# Lactoylglutathione Lyase and an Antibody Fv: Reading an Interface Swap by Swap

The target is lactoylglutathione lyase from Gammaproteobacteria, an enzyme of methylglyoxal detoxification. The binder is an antibody Fv, one heavy-chain and one light-chain variable domain. Structures and binding effects alike are computed here, not measured.

Target: MITSLAHIGLRTQNIAAAREFYRSLGFEPQRHIEIEEARGTIVVQFMQIQGTVLELYQLPWQTDARAPQDSGIDHLAWQVADLPAAERWIISLGYPLVEGPCDHPAGCRYFMIAGPDGERVEFLQPLNR

Starting binder: VH: QVQLVQSGAEVKKPGSSVKVSCKASGGSLRYYNISWVRQAPGQGLEWMGGIIISSGFTNYAQKFQGRVTITADESTSTAYMELSSLRSEDTAVYYCARRVFIPPLNVWKVVWGQGTMVTVSS VL: QSVLTQPPSVSGAPGQRVTISCTGGNSYNFGKNPVHWYQQLPGAAPKLLIYGNSVRTSGVPDRFSGSQSGTSASLAITGLQADDEADYYCQSFDAEQFATFFGGGTQLTVL

Computed backbone of the complex, before any changes:
Amino acid sequence: MITSLAHIGLRTQNIAAAREFYRSLGFEPQRHIEIEEARGTIVVQFMQIQGTVLELYQLPWQTDARAPQDSGIDHLAWQVADLPAAERWIISLGYPLVEGPCDHPAGCRYFMIAGPDGERVEFLQPLNR
Amino acid sequence: QVQLVQSGAEVKKPGSSVKVSCKASGGSLRYYNISWVRQAPGQGLEWMGGIIISSGFTNYAQKFQGRVTITADESTSTAYMELSSLRSEDTAVYYCARRVFIPPLNVWKVVWGQGTMVTVSS
Amino acid sequence: QSVLTQPPSVSGAPGQRVTISCTGGNSYNFGKNPVHWYQQLPGAAPKLLIYGNSVRTSGVPDRFSGSQSGTSASLAITGLQADDEADYYCQSFDAEQFATFFGGGTQLTVL
């Protein structure tokens, strides 16, 4: 039986850059693990924000970026209390918007940025709570 | 790929004002965070203030509060810095700069304007 | 005056290791507001070397490294070369206040 979400795994080609990106968004670094294998060192960094855990991991044999239209998880959405303030915050950090801000038919306003590996990162505010 | 092009050098008298422009070429300023930094001859870098173009949100270093005004015109892709009540110690090179994250290359880039020399002398 | 304090100068011989400190005082926290390091060659605009305390920008050799321990941050240069002779600035940005702080700069001399 599933009891809870444990973590979300994010593959990265540059774990130092990924760690700093998520730290800048308010994630706190947790366990750091290095696993020696025949093809090189696998590096794992756990990051958390308010109980949600990201597992960042770098494989030494992975050289290609993810294709933009690959099936699977498209993005992660993070809720914010004040979307205009979040937008100013994100821009002040130097992160360009890649989508929005705009209203979504599902009843929220949102925008997106790209992470260091091109992953889509969404910020949203529900319009009717 | 985006360049910041500043207005030319100026010579000013004490007590006057100077307004330096910073125009983005090759792109829009809409999502820019533009900083203004000066460097007096033989001295270090000094942050004066900054602006978020889309919102007009500004903040100024305490040293310059009351003398500096930073504005932008999104339609012309130009930011401005105006410094009033000039003194000889305001003689410096004035830069506009932007730090931007350019994924997926995982590269922070700092784009500097070429600098504007402002000389304050009587 | 400056929120961030650097030594005014450091020196080292070719091949040696030098360290440049950047100190923010007792209330400063580089874990929250990370340091960025710039190199300024004579007559040039500053160049970003290291961001986020320790992440090298593209093209920066690994003999440049950054670290922090709360209120103090450090840039280390190993295998010192003559063309490392420059001014080095630490910089931090507080996104909550939209405020930037520069250190006073450190002149590196290669003897």

Residues are numbered sequentially along each chain.

## The site

The target's surface combines a helix carrying Glu87, Arg88, Ile91, Ser92 and Leu93, the loop that follows it (Gly94 to Leu97), a second helical patch around Ala16 to Arg23, and a stretch from Ala114 to Pro116. It is largely nonpolar, with charged residues among the greasy ones.

In the starting model, heavy-chain Phe101 sits against Phe21, Tyr95, Gly115 and Pro116 of the target, and its backbone hydrogen-bonds with that of Gly94. Heavy-chain Ile52 covers Ile91 and Ser92, while the light chain borders Ala16 to Arg23 and Ser92. Each variant below is compared with the baseline, the best design so far.

## Heavy-chain Trp108→Arg / light-chain Lys32→Gly

Heavy-chain Trp108, in CDR-H3, lies against target Gly94 and Tyr95. Light-chain Lys32, in CDR-L1, hydrogen-bonds to Arg23 through its backbone. This variant replaces the first with a charged side chain and removes the second's side chain altogether.

Computed binding goes down sharply, and the baseline stays. Neither new residue is placed reliably, so there are no contacts to interpret. A charge replacing an aromatic ring beside Tyr95 is a plausible cause, but the glycine may share the blame.

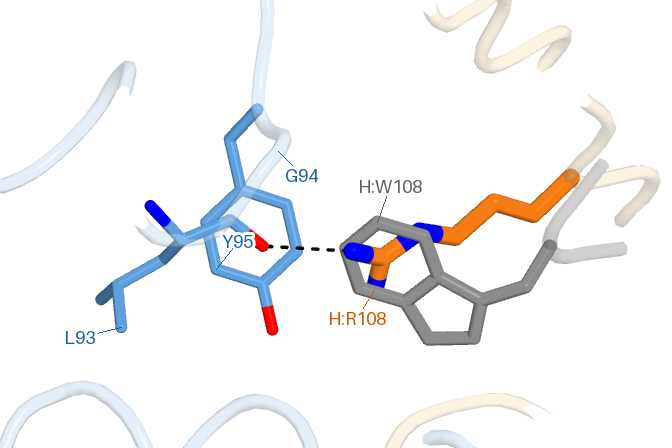
Heavy-chain Trp108→Arg near target Leu93, Gly94 and Tyr95, with the old side chain gray, the new one orange and the target's residues blue. The close-ups each come from a single predicted structure, whose polar contacts are dashed; the discussion ignores those that don't recur across predictions.

## Light-chain Phe93→Leu

Light-chain Phe93, in CDR-L3, rests on target Ser92. The swap keeps a nonpolar side chain but gives up the ring and some bulk.

The modelled interface improves, and leucine joins the baseline. Leu93 itself makes only slight contact with Ser92 and Leu93 of the target. The gains lie elsewhere: heavy-chain Tyr31 and Tyr32 now meet Pro96, and Phe57 meets Arg88, although Asn33 and Ile52 lose their contacts with Ser92. Perhaps the smaller side chain relieves crowding.

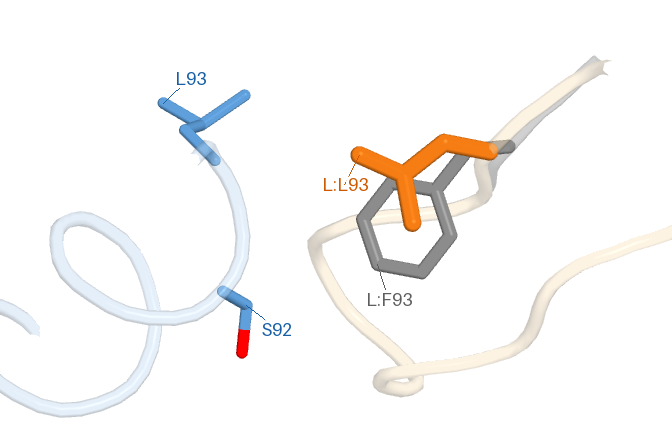
Light-chain Phe93→Leu beside target Ser92 and Leu93.

## Heavy-chain Val100→Leu / light-chain Tyr51→Gln

Heavy-chain Val100, in CDR-H3, nestles against target Pro96. Light-chain Tyr51, a framework residue, lies against Glu20. One swap lengthens a nonpolar side chain; the other trades an aromatic ring for a polar amide.

The pair is predicted to weaken binding severely, so the baseline is unchanged. The model gives no dependable placement for either residue. Extra bulk at 100 and the lost ring at 51 are both possible causes, and this variant cannot separate them.

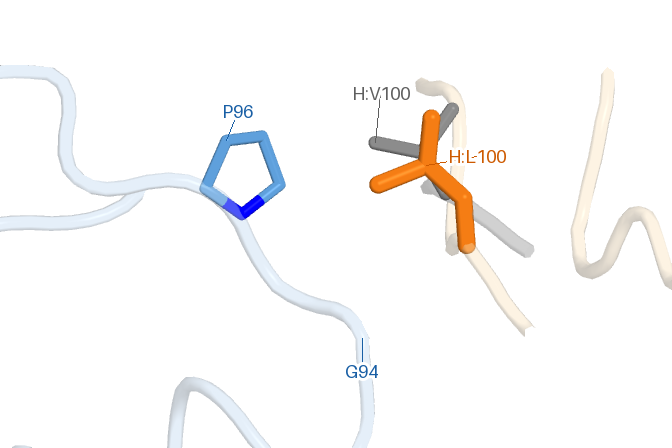
Heavy-chain Val100→Leu near target Gly94 and Pro96.

## Heavy-chain Ser54→Asp

Heavy-chain Ser54, in CDR-H2, makes light contact with target Glu87 and Ile91. Aspartate is only a little larger, but it brings a negative charge.

The swap is expected to hurt binding badly and is not kept. Asp54 sits close to Glu87, which is also negative, and repulsion between them is the likely reason. Heavy-chain Tyr31 also loses its side-chain hydrogen bond to the backbone of Gly100.

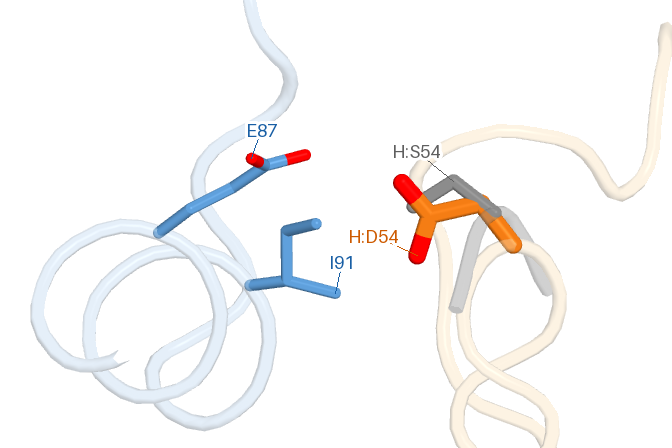
Heavy-chain Ser54→Asp near target Glu87 and Ile91.

## Heavy-chain Asn33→Tyr / heavy-chain Phe101→Arg

In the current baseline, the side chain of heavy-chain Asn33 (CDR-H1) hydrogen-bonds to the backbone of target Ile91. Phe101 fills the nonpolar area formed by Phe21, Tyr95, Gly115 and Pro116. Here a large aromatic replaces the small amide, and a charge replaces the ring.

The modelled interface deteriorates drastically, and both swaps are dropped. Neither residue has a trustworthy position. Placing a charge among nonpolar neighbours is a likely problem, though losing the asparagine could matter as well.

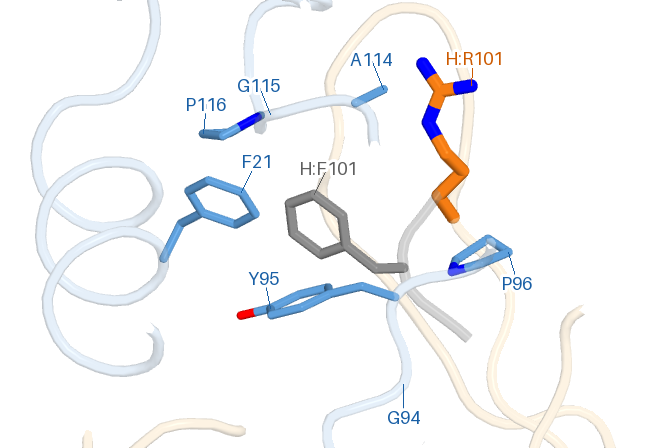
Heavy-chain Phe101→Arg, laid onto the earlier design's pose, among target Phe21, Gly94, Tyr95, Pro96, Ala114, Gly115 and Pro116.

## Light-chain Leu93→Trp / light-chain Ala95→Leu

Both residues are in CDR-L3. Light-chain Leu93 lightly touches target Ser92 and Leu93, and Ala95 lies against the same two residues. Both swaps add bulk.

Computed binding drops steeply, leaving the baseline as it was. Trp93 only grazes Ser92, and Leu95 keeps Leu93 alone. On the heavy chain, Tyr31 and Tyr32 leave Pro96, and Asn33 loses its hydrogen bond to Ile91. Crowding where the light chain meets the helix would fit, with either swap or both responsible.

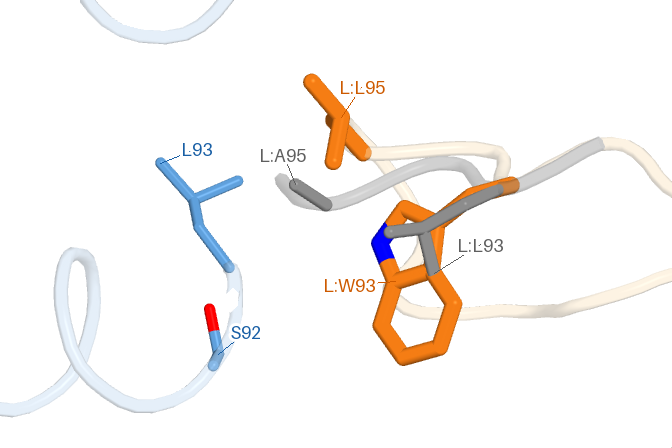
Light-chain Leu93→Trp and Ala95→Leu beside target Ser92 and Leu93, with the old binder laid onto the new pose.

## Heavy-chain Pro103→Ile

Heavy-chain Pro103, in CDR-H3, covers target Ala114, Gly115 and Pro116. Isoleucine is also nonpolar, but it is flexible where proline is rigid.

The swap is predicted to weaken binding, and proline stays. Ile103 keeps only Ala114, while Tyr31 loses Pro96 and Phe101 loses Phe21. Since both side chains are nonpolar, shape or rigidity seems a better explanation than greasiness.

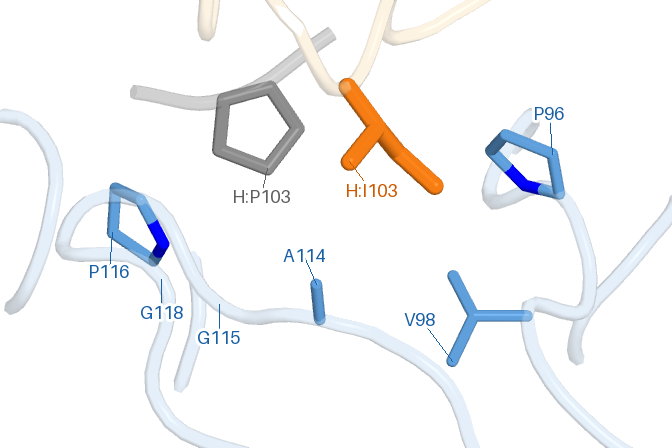
Heavy-chain Pro103→Ile near target Pro96, Val98, Ala114, Gly115, Pro116 and Gly118.

## Heavy-chain Arg99→Lys

The side chain of heavy-chain Arg99, in CDR-H3, hydrogen-bonds to the backbone of target Leu93. Lysine preserves the positive charge but has fewer hydrogen-bonding groups.

The swap is expected to hurt, and arginine remains in the baseline. Lys99 loses the hydrogen bond and only brushes Gly94. Asn106 gains contact with Pro116, but Tyr31 loses Pro96 and Pro103 loses Gly115. Charge alone, it seems, does not replace arginine's hydrogen bonding.

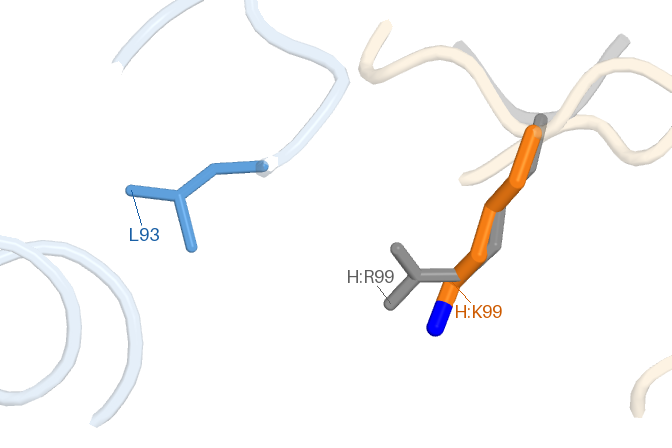
Heavy-chain Arg99→Lys near target Leu93.

## Heavy-chain Ser55→Gln / heavy-chain Trp108→Met

Heavy-chain Ser55, in CDR-H2, just reaches target Arg88. Trp108 lies against Gly94 and Tyr95. The first swap lengthens a neutral polar side chain; the second exchanges a broad ring for a slimmer, flexible nonpolar chain.

The pair is predicted to strengthen binding, and both swaps enter the baseline. Gln55 hydrogen-bonds to Glu87 and lies along Arg88, while Met108 keeps Tyr95 but not Gly94. Heavy-chain Ile52 and Asn106 and light-chain Val55 gain contacts, whereas Tyr31, Tyr32 and Pro103 each lose one. Glutamine's reach and neutrality suit Glu87, but the credit cannot be divided.

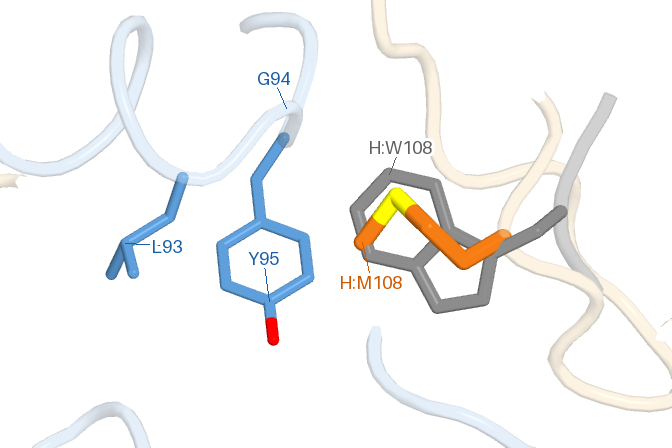
Heavy-chain Trp108→Met near target Leu93, Gly94 and Tyr95.

## Heavy-chain Ile52→Val / light-chain Glu96→Asp

Heavy-chain Ile52, in CDR-H2, covers target Arg88, Ile91 and Ser92. Light-chain Glu96, in CDR-L3, is at the edge of contact with Trp89. Each swap shortens a side chain while keeping its character.

Binding is computed to be weaker, so neither is adopted. Val52 loses Ser92, and Asp96 has no lasting contact. Asn33 exchanges its hydrogen bond for packing against Ile91 and Ser92, and light-chain Ala95 loses its backbone hydrogen bond to Ser92. Reduced reach is a reasonable inference, but the two swaps remain entangled.

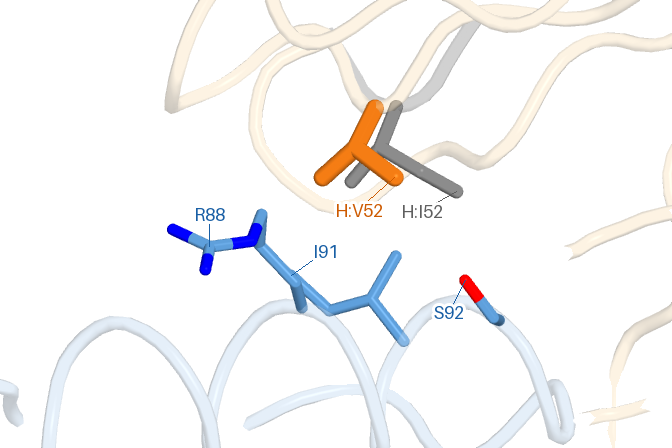
Heavy-chain Ile52→Val near target Arg88, Ile91 and Ser92.

## Heavy-chain Val100→Ala

Heavy-chain Val100 still lies against target Pro96. This swap stands alone and trims the side chain to a single methyl group.

The modelled interface deteriorates greatly, and valine stays. Ala100 has no reliable placement, so no new contacts can be read. Lost nonpolar surface against Pro96 is the probable cause.

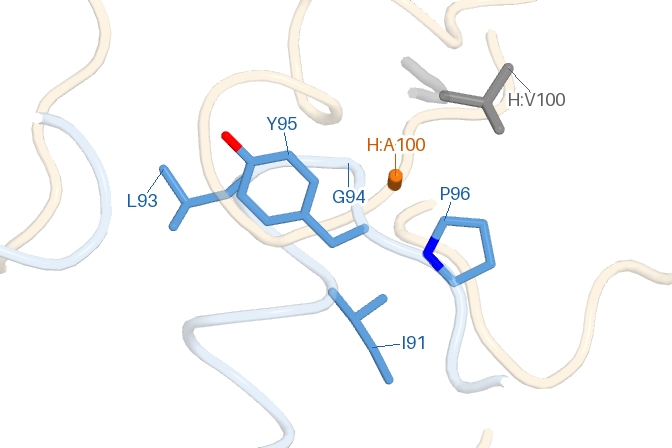
Heavy-chain Val100→Ala, laid onto the earlier design's pose, near target Ile91, Leu93, Gly94, Tyr95 and Pro96.

## Heavy-chain Leu105→Trp

Heavy-chain Leu105, in CDR-H3, has a marginal contact with target Pro116. Tryptophan offers a much larger aromatic surface.

Computed binding hardly moves, and the baseline is retained. Trp105 finds no lasting partner on the target, and Met108 loses Tyr95. The contacts do not explain why that loss goes without a penalty.

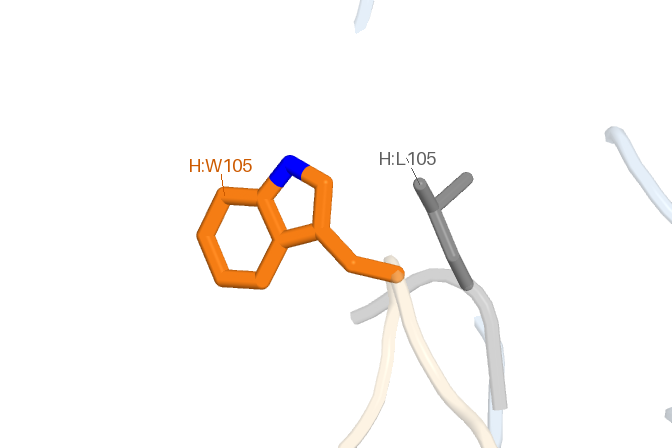
Heavy-chain Leu105→Trp, with the old binder laid onto the new pose and no target residue close enough to be drawn.

## Heavy-chain Pro104→Gly / heavy-chain Asn106→Arg

Heavy-chain Pro104 lightly meets target Ala65 and Pro116, and Asn106 lies against Pro116. Both are in CDR-H3. The variant puts a flexible residue at 104 and a long, positive one at 106.

Predicted binding stays about level, so the baseline stands. Yet Arg106 gains a salt bridge with Asp117 and hydrogen bonds to Gln13 and the backbone of Pro116, and Phe101 regains Gly115. Gly104 has no stable contact. Its added flexibility may offset the gains, but the contacts cannot settle this.

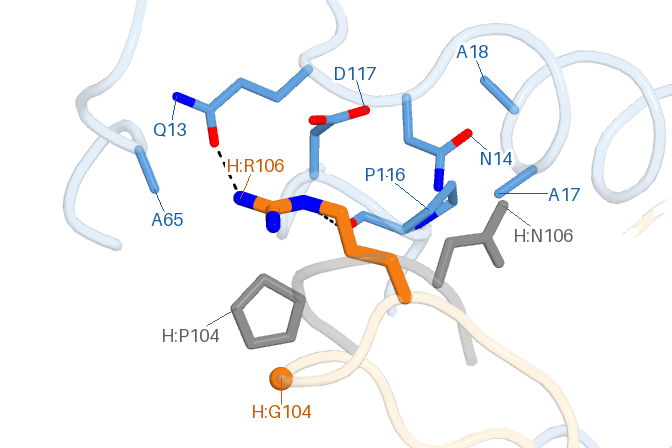
Heavy-chain Pro104→Gly and Asn106→Arg near target Gln13, Asn14, Ala17, Ala18, Ala65, Pro116 and Asp117.

## Heavy-chain Ile52→Glu

Heavy-chain Ile52 covers target Arg88, Ile91 and Ser92. Glutamate exchanges its nonpolar surface for a negative charge.

The swap is predicted to weaken binding severely and is rejected. Glu52 still reaches Arg88 and Ile91 but comes close to Glu87. Asn33 loses its hydrogen bond to Ile91, and Val100 loses Pro96. Repulsion from Glu87 is the likely reason, evidently not offset by nearby Arg88.

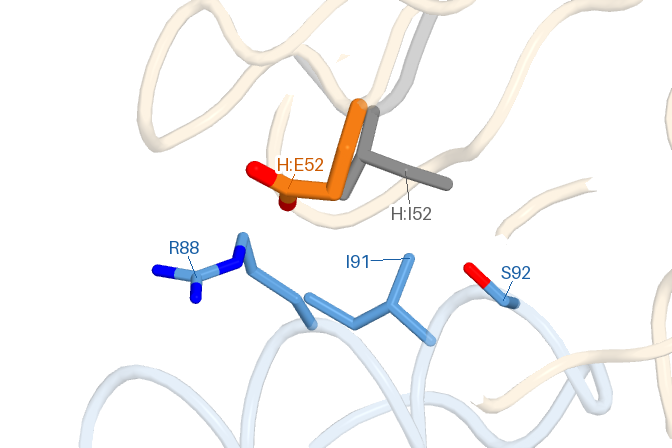
Heavy-chain Ile52→Glu near target Arg88, Ile91 and Ser92.

## The best design

The overall best carries light-chain Phe93→Leu and heavy-chain Ser55→Gln/Trp108→Met. Its predicted binding is far better than the starting design's, and its interface is modelled with confidence.

Final binder: VH: QVQLVQSGAEVKKPGSSVKVSCKASGGSLRYYNISWVRQAPGQGLEWMGGIIISQGFTNYAQKFQGRVTITADESTSTAYMELSSLRSEDTAVYYCARRVFIPPLNVMKVVWGQGTMVTVSS VL: QSVLTQPPSVSGAPGQRVTISCTGGNSYNFGKNPVHWYQQLPGAAPKLLIYGNSVRTSGVPDRFSGSQSGTSASLAITGLQADDEADYYCQSLDAEQFATFFGGGTQLTVL

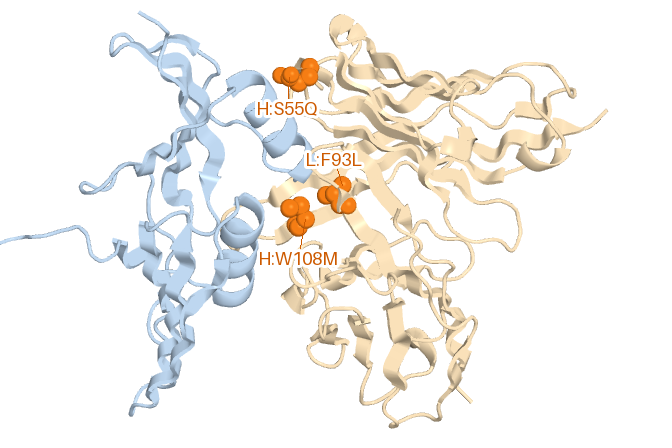
The whole final complex, with the target pale blue, the binder pale orange and the side chains that differ from the start shown as orange spheres.

## What this target wants from a binder

The predictions favor a nonpolar heavy-chain core. Position 100 wants valine: alanine fails alone, and leucine fails alongside another swap. Position 52 favors isoleucine, with glutamate clearly harmful and valine less certain because it is tested in a pair. Proline suits 103, and phenylalanine at 101 looks worth keeping, though arginine there is tested only with a second change.

Near Glu87, the predictions favor neutral polar side chains, such as serine at 54 and probably glutamine at 55, and warn against acids at 52 and 54. Arginine at 99 earns its place by hydrogen-bonding to the backbone of Leu93, which lysine fails to do. Asn33 makes a similar bond to Ile91 and seems worth preserving.

At 108, methionine appears in a better design and arginine in a much worse one, both in pairs, so a nonpolar side chain is the safer choice. On the light chain, leucine at 93 is favored over phenylalanine, and added bulk at 93 and 95 together is best avoided. At the rim, around heavy-chain 104 to 106, even new charged contacts bring no predicted gain, so the core deserves attention first.